# Mutating a nanobody against glycine cleavage system H protein

The target was glycine cleavage system H protein: MSEVLDNLRYSEEHEWAQQGEGQIVRVGITDHAQHLLGDIVFVEFPEIGTAVSAGDSVGSIESVKTVSELYSPISGTVTRVNEALEDSPELLNGQPYGEGWIYEVEIEGDYASATAGLLDAAAYRELVGE

The starting nanobody, numbered sequentially, was: QVQLVESGGGLVQAGGSLRLSCAASGFTLPIRLMAWYRQAPGKEREWVAAIKAKDNKTKYADSVKGRFTISRDNAKNTVYLQMNSLKPEDTAVYYCYVFAGSLYWGQGTQVTVSA

Structure prediction before any mutation:
Amino acid sequence: MSEVLDNLRYSEEHEWAQQGEGQIVRVGITDHAQHLLGDIVFVEFPEIGTAVSAGDSVGSIESVKTVSELYSPISGTVTRVNEALEDSPELLNGQPYGEGWIYEVEIEGDYASATAGLLDAAAYRELVGE
Amino acid sequence: QVQLVESGGGLVQAGGSLRLSCAASGFTLPIRLMAWYRQAPGKEREWVAAIKAKDNKTKYADSVKGRFTISRDNAKNTVYLQMNSLKPEDTAVYYCYVFAGSLYWGQGTQVTVSA
Repeated sequence: MSEVLDNLRYSEEHEWAQQGEGQIVRVGITDHAQHLLGDIVFVEFPEIGTAVSAGDSVGSIESVKTVSELYSPISGTVTRVNEALEDSPELLNGQPYGEGWIYEVEIEGDYASATAGLLDAAAYRELVGE
Repeated sequence: QVQLVESGGGLVQAGGSLRLSCAASGFTLPIRLMAWYRQAPGKEREWVAAIKAKDNKTKYADSVKGRFTISRDNAKNTVYLQMNSLKPEDTAVYYCYVFAGSLYWGQGTQVTVSA
């Protein structure tokens, strides 16, 4: 049932990493994660300018029935957050891979190295039982 | 040692008011978010309201808008929930939680609204 895109990298905490331009990596939650959460009502973003390490708790997502921590899938410096989620957190439910992106990180080195510890789509589908 | 201590619950007649408090102590990282959930017997947990520490921006569940007000005391790391015009369907255990590098939950305080 849950959608998994073939060209992204995934954490075991249900976050995806997408290669952006240059050293930018975009981060969001998977379709599986938004199904588990239900209707999302609030996002606490990582702070812009903050250095994060892979696996760090950097923020939270609140839904009508539960709350989950955001764990950065990669190391780098947070450069941007999706301010549309302040007023429209439901974009995470409807477009988790699109307009529901959450934050961007500037990495050092290349994308392949920065995401080497993450799951590809096939491995992620196996993790979530699809 | 991190502690979240809720208080202010109790029994009240419909139409009445209660003020819940949640005192946060022992945190080594800054508290960034304070919020309330509630759970009625036999029901799933329901988000009620949240307040961001940096700018005090608030959000409310539709079921409580106009009746409940979340606020915080800047000096005390304490969040409040002023609950007005209470209805029997507001009966639940109310839990506070905070985000401060991780998520932390209180033990809950019972609110009972009689008809």

All structures and binding outcomes described here were computed, not measured.

## L29G, L33A, D55G and F99W

The first variant combined L29G and L33A in CDR1, D55G in CDR2 and F99W in CDR3, and predicted affinity increased. Binder F99 had rested on target V58, G59 and S60; in a shifted pose, the larger W99 lay against target V67 and E69. Shortening binder L33 removed its packing on target F42 and left it grazing E62, while binder positions 29 and 55 made no steady contact before or after.

Binder R32 also gained a salt bridge to target E69, and binder K57 reached target F42. No single mutation could be credited, and all four were carried forward in the incumbent, the best design so far.

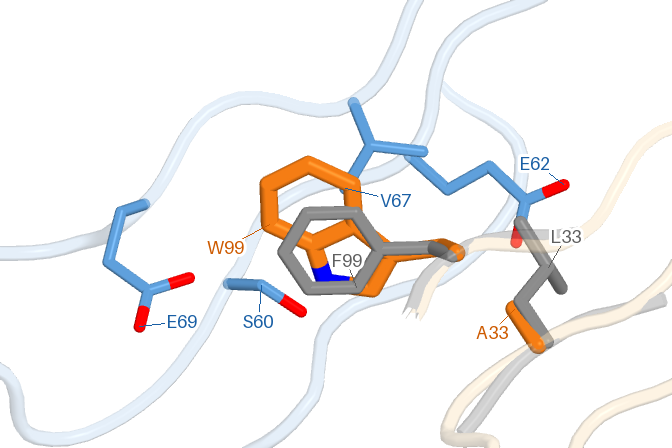
F99W and L33A near target S60, E62, V67 and E69, with the old binder overlaid on the new pose (old side chains gray, new orange, target blue). Throughout, dashed lines are the polar contacts of just the one model drawn; the text follows the consensus of the predictions, so the two can differ.

## L103F

With L103F in CDR3, predicted affinity was much lower. Leucine had packed against target T66, whereas phenylalanine met target E69. The pose shifted and binder R32 lost its bridge to that glutamate, suggesting that the ring was accommodated at the expense of a useful charge pair.

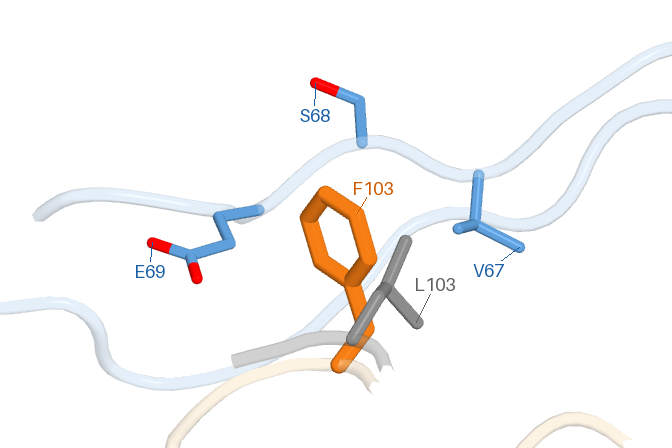
L103F beside target V67, S68 and E69, with the old binder overlaid on the new pose.

## A35S

The CDR1 mutation A35S ranked lower than the incumbent. Alanine had only brushed target E62. Serine formed a hydrogen bond with it, as did binder Y37, but binder Y97 lost its own bond there, and binder K57 left target F42. The new bonds apparently failed to repay what was displaced.

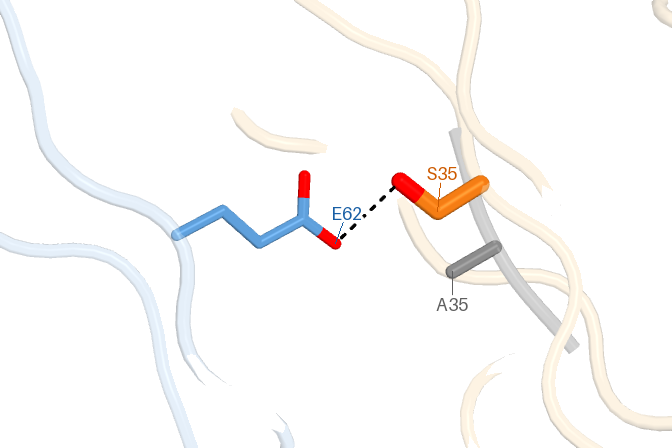
A35S beside target E62.

## K57H, T58G, Y97W and W99M

Combining K57H and T58G in CDR2 with Y97W and W99M in CDR3 sharply decreased predicted affinity. In the incumbent, binder K57 had packed on target F42 and paired with D87, while binder T58 had skimmed target F42. Binder Y97 had bonded to target E62, and binder W99 had covered target V67 and E69. No reliable pose emerged, and the loss could not be assigned to any one mutation.

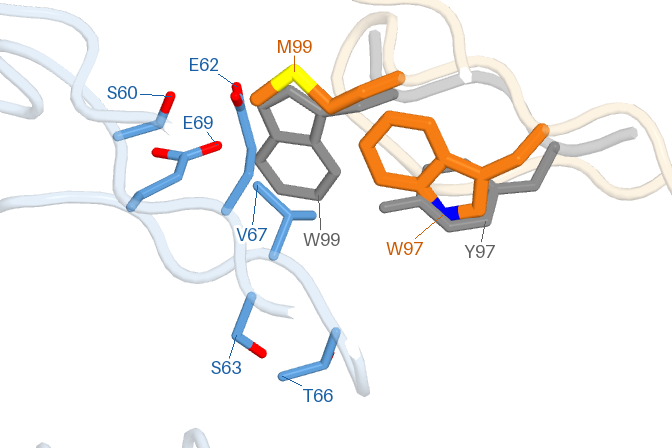
W99M and Y97W with target S60, E62, S63, T66, V67 and E69.

## R32T, A33D, A50P and L103W

A variant spanning all three CDRs, with R32T, A33D, A50P and L103W, was predicted to bind far more weakly. It could not be placed with confidence. Previously, binder R32 had bridged target E44 and E69, while binder A33, A50 and L103 had touched target E62, F42 and T66, respectively. Removing a positive charge and adding a negative one plausibly suited this acidic surface poorly, although the proline or tryptophan may also have contributed.

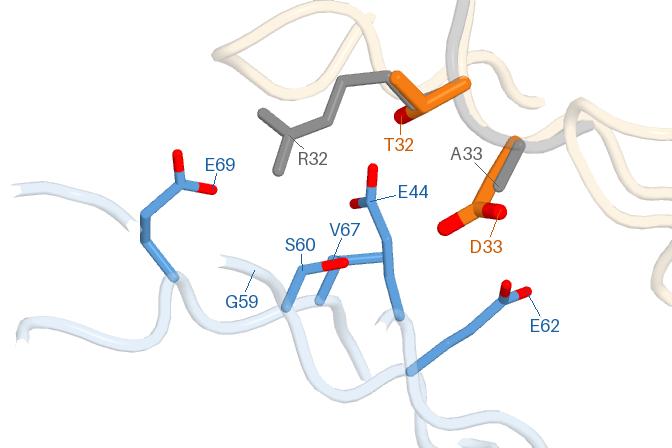
R32T and A33D overlaid on the incumbent's pose, near target E44, G59, S60, E62, V67 and E69.

## A33G, K59R, Y97F and W99S

Together, A33G, K59R, Y97F and W99S were expected to reduce affinity. In CDR2, binder R59 kept lysine's contacts with target F42 and P89 and added hydrogen bonds to the target backbone at V41 and E86. However, binder F97 lacked the hydroxyl that had bonded to target E62, and leaned on target V67 instead. Binder G33 and S99 scarcely reached the target, and binder R32 lost both salt bridges. Losing these bridges and the tryptophan's packing probably outweighed the added bonds.

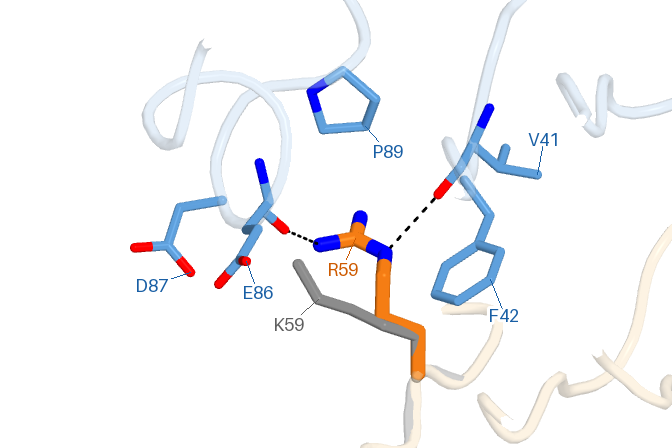
K59R among target V41, F42, E86, D87 and P89, with the old binder overlaid on the new pose.

## A35N

Predicted affinity decreased with A35N in CDR1. Like serine, asparagine turned a faint contact with target E62 into a hydrogen bond, and again binder Y97 lost its bond to that residue. Both results suggested that a polar side chain here competed for a partner that was already engaged.

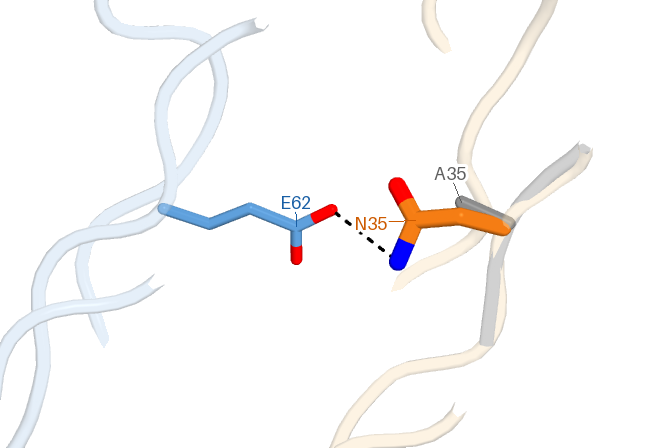
A35N beside target E62.

## A33L, K52R, W99F and S102G

The variant carrying A33L, K52R, W99F and S102G ranked lower. In CDR2, binder R52 preserved lysine's contacts with target F42, V43 and E86 and added others, including a salt bridge to target E44. Binder G102 made only glancing contacts. The restored binder L33 and F99 returned to target F42 and V58–S60, respectively, and in the shifted pose binder R32 lost target E69. These reversions may have undone the earlier gain, though neither was tested alone.

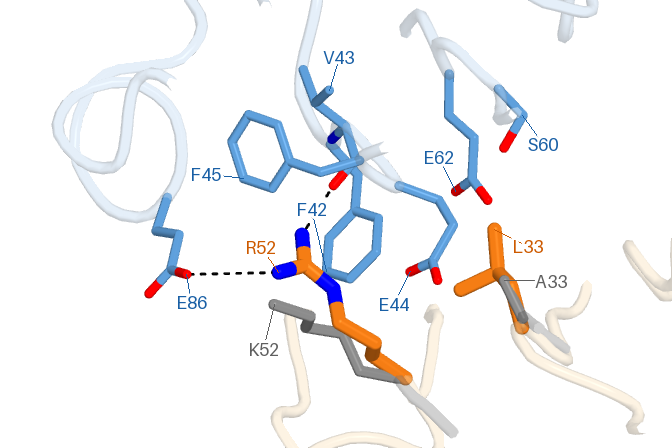
K52R and A33L near target F42, V43, E44, F45 and E86, with the old binder overlaid on the new pose.

## K57L

On its own, K57L in CDR2 was expected to reduce affinity greatly. Lysine had offered both a hydrocarbon stem for target F42 and a charged tip for target D87. Leucine made only marginal contact with target F42 and E86. The pose moved, and binder K52 and R32 lost their bridges to target E86 and E69, respectively. Hydrophobicity alone seemed insufficient here.

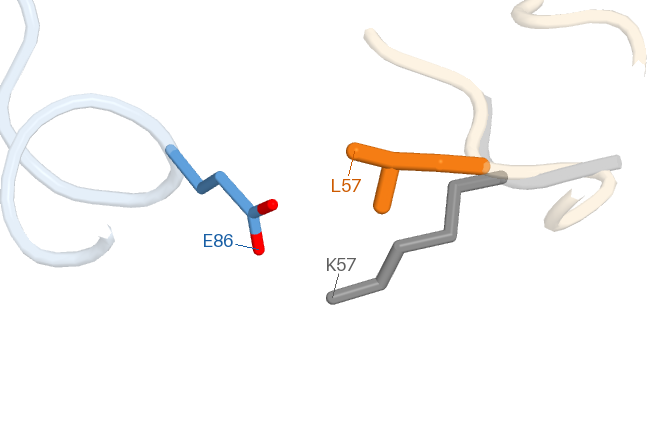
K57L beside target E86, with the old binder overlaid on the new pose.

## A33G

The CDR1 mutation A33G left predicted affinity essentially unchanged. Alanine's slight contact with target E62 disappeared, implying that the methyl group contributed little. The incumbent, with A33, was retained.

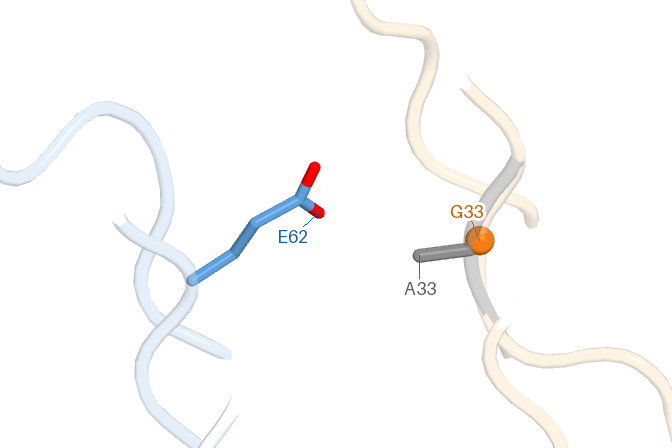
A33G beside target E62.

## K52V

Predicted affinity was far lower with K52V in CDR2. Lysine had packed against target F42, hydrogen-bonded to the target's V43 backbone and formed a salt bridge with target E86. The variant gave no dependable pose, but a short, uncharged valine presumably could supply neither polar interaction.

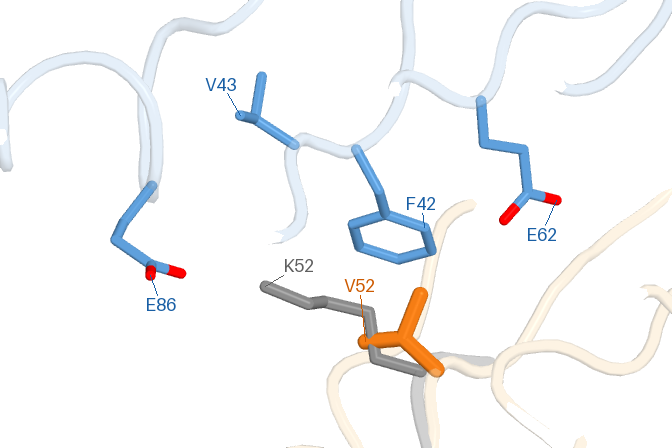
K52V overlaid on the incumbent's pose, with target F42, V43, E62 and E86.

## A50V

The A50V variant, also in CDR2, ranked far lower. Alanine had sat directly against target F42, and with valine the pose became uncertain. A likely explanation was that this space admitted a methyl group but not a branched side chain.

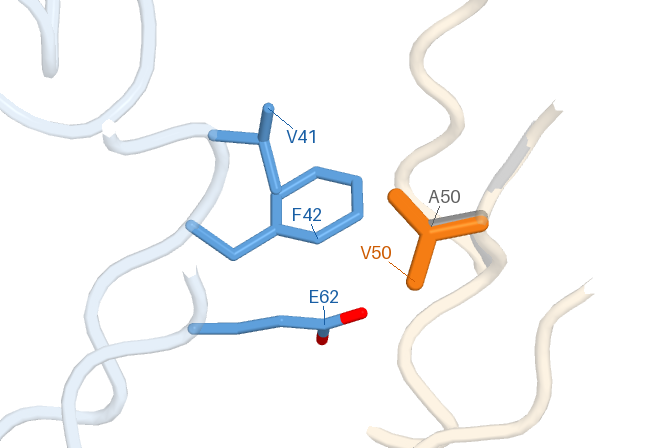
A50V overlaid on the incumbent's pose, with target V41, F42 and E62.

## K59Y

With K59Y in CDR2, the nanobody was predicted to bind much more weakly. Lysine had lain along target V41, F42 and P89, whereas tyrosine yielded no trustworthy pose. Since arginine had kept much of that packing, the site may have needed a flexible, positively charged chain rather than a rigid ring.

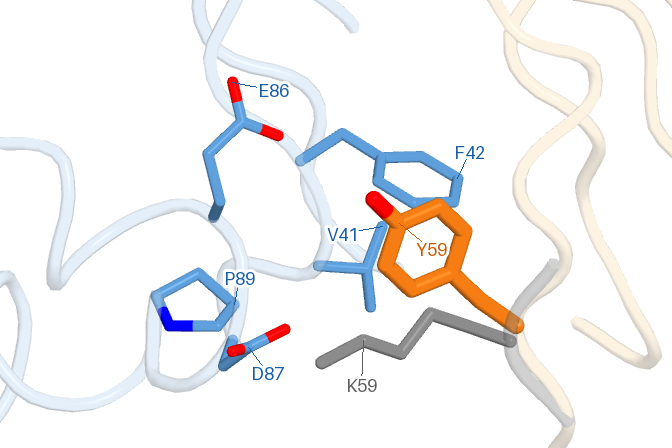
K59Y overlaid on the incumbent's pose, with target V41, F42, E86, D87 and P89.

## I51Y

Introducing I51Y into CDR2 decreased predicted affinity. Both residues only grazed target F42, so direct contact did not explain the result. The effect may have been indirect: the pose shifted, binder R32 exchanged its bridge to target E69 for one to target E47, and binder K59 left target P89.

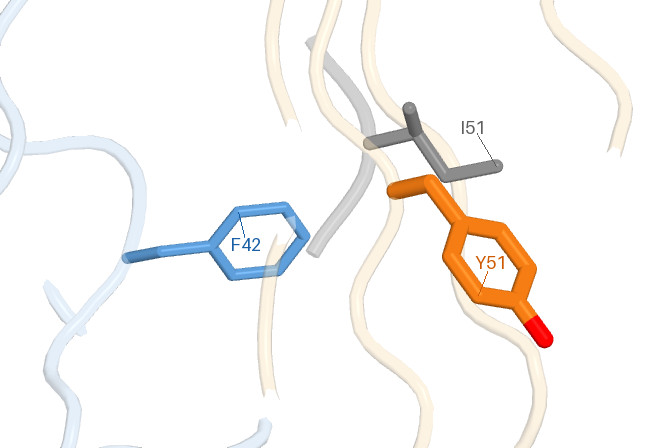
I51Y beside target F42.

## S102D

The CDR3 mutation S102D was expected to enhance affinity, and this variant became the incumbent. Neither serine nor aspartate touched the target steadily. Binder Y97 moved its hydrogen bond from target E62 to the backbone of target V67, but that exchange did not clearly account for the gain.

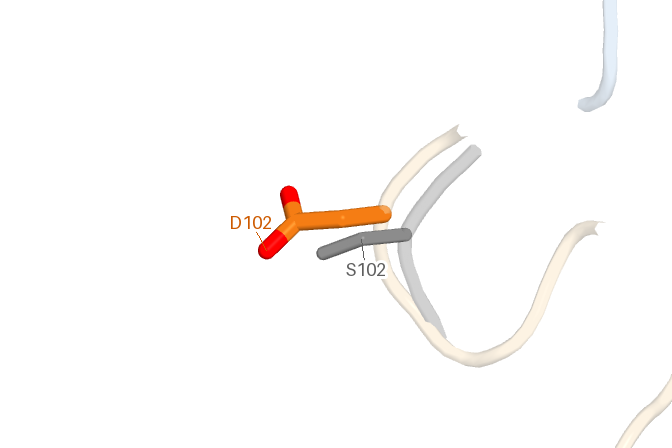
S102D, with no target residue close enough to be drawn.

## L103P

Adding L103P to CDR3 gave a variant predicted to bind more tightly, and it replaced the incumbent. Leucine had by then only brushed target T66; proline made no steady contact, and binder Y97 lost its bond to target V67. The contacts offered no explanation, although proline may have restrained the loop in a favorable shape.

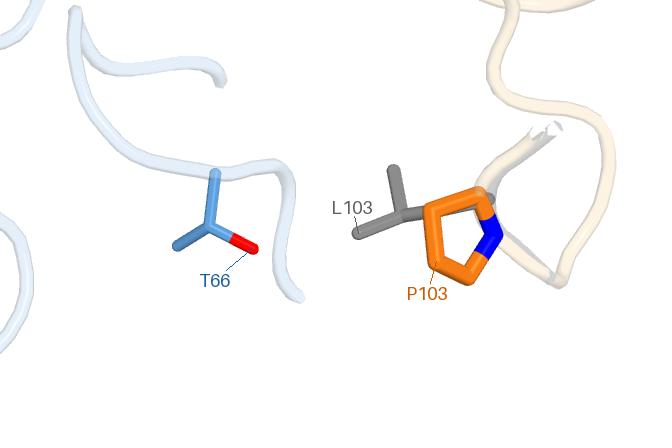
L103P beside target T66.

## The design with L29G, L33A, D55G, F99W, S102D and L103P

The best design overall ranked far higher than the starting nanobody and had a confidently predicted interface.

Its sequence was: QVQLVESGGGLVQAGGSLRLSCAASGFTGPIRAMAWYRQAPGKEREWVAAIKAKGNKTKYADSVKGRFTISRDNAKNTVYLQMNSLKPEDTAVYYCYVWAGDPYWGQGTQVTVSA

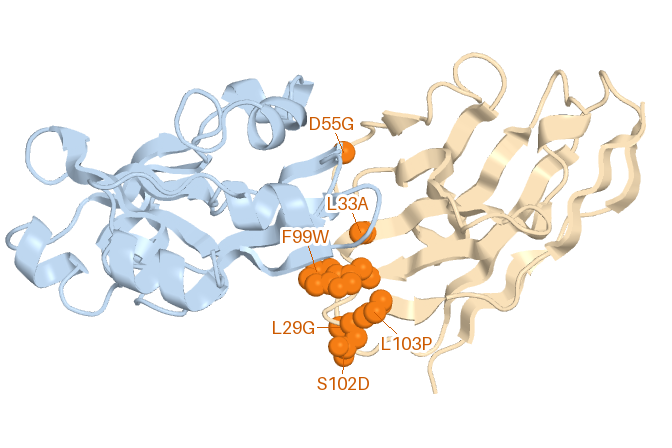
The final complex, with the target pale blue, the binder pale orange and side chains that differ from the start as orange spheres.

## What the predictions favored

The predictions favored a binder that surrounded target F42 and met the nearby acidic residues with positive charges. In CDR2, this meant a small A50 and long, flexible lysines at 52, 57 and 59, all packed on that ring, with K52 and K57 also pairing with target E86 and D87. Binder R32 bridged target E44 and E69, and the broad ring of binder W99 covered target S60, V67 and E69, although neither position was mutated alone. The binder's framework aromatics Y37 and W47, never varied, held target V64.

In the binder's CDR3, aspartate at 102 and proline at 103 were preferred despite making no steady contact, while CDR1 position 33 accepted alanine or glycine. The predictions disfavored uncharged replacements for the CDR2 lysines, added bulk at 50 or 51, aromatic rings at 103, and polar side chains at 35, even when these formed a new hydrogen bond.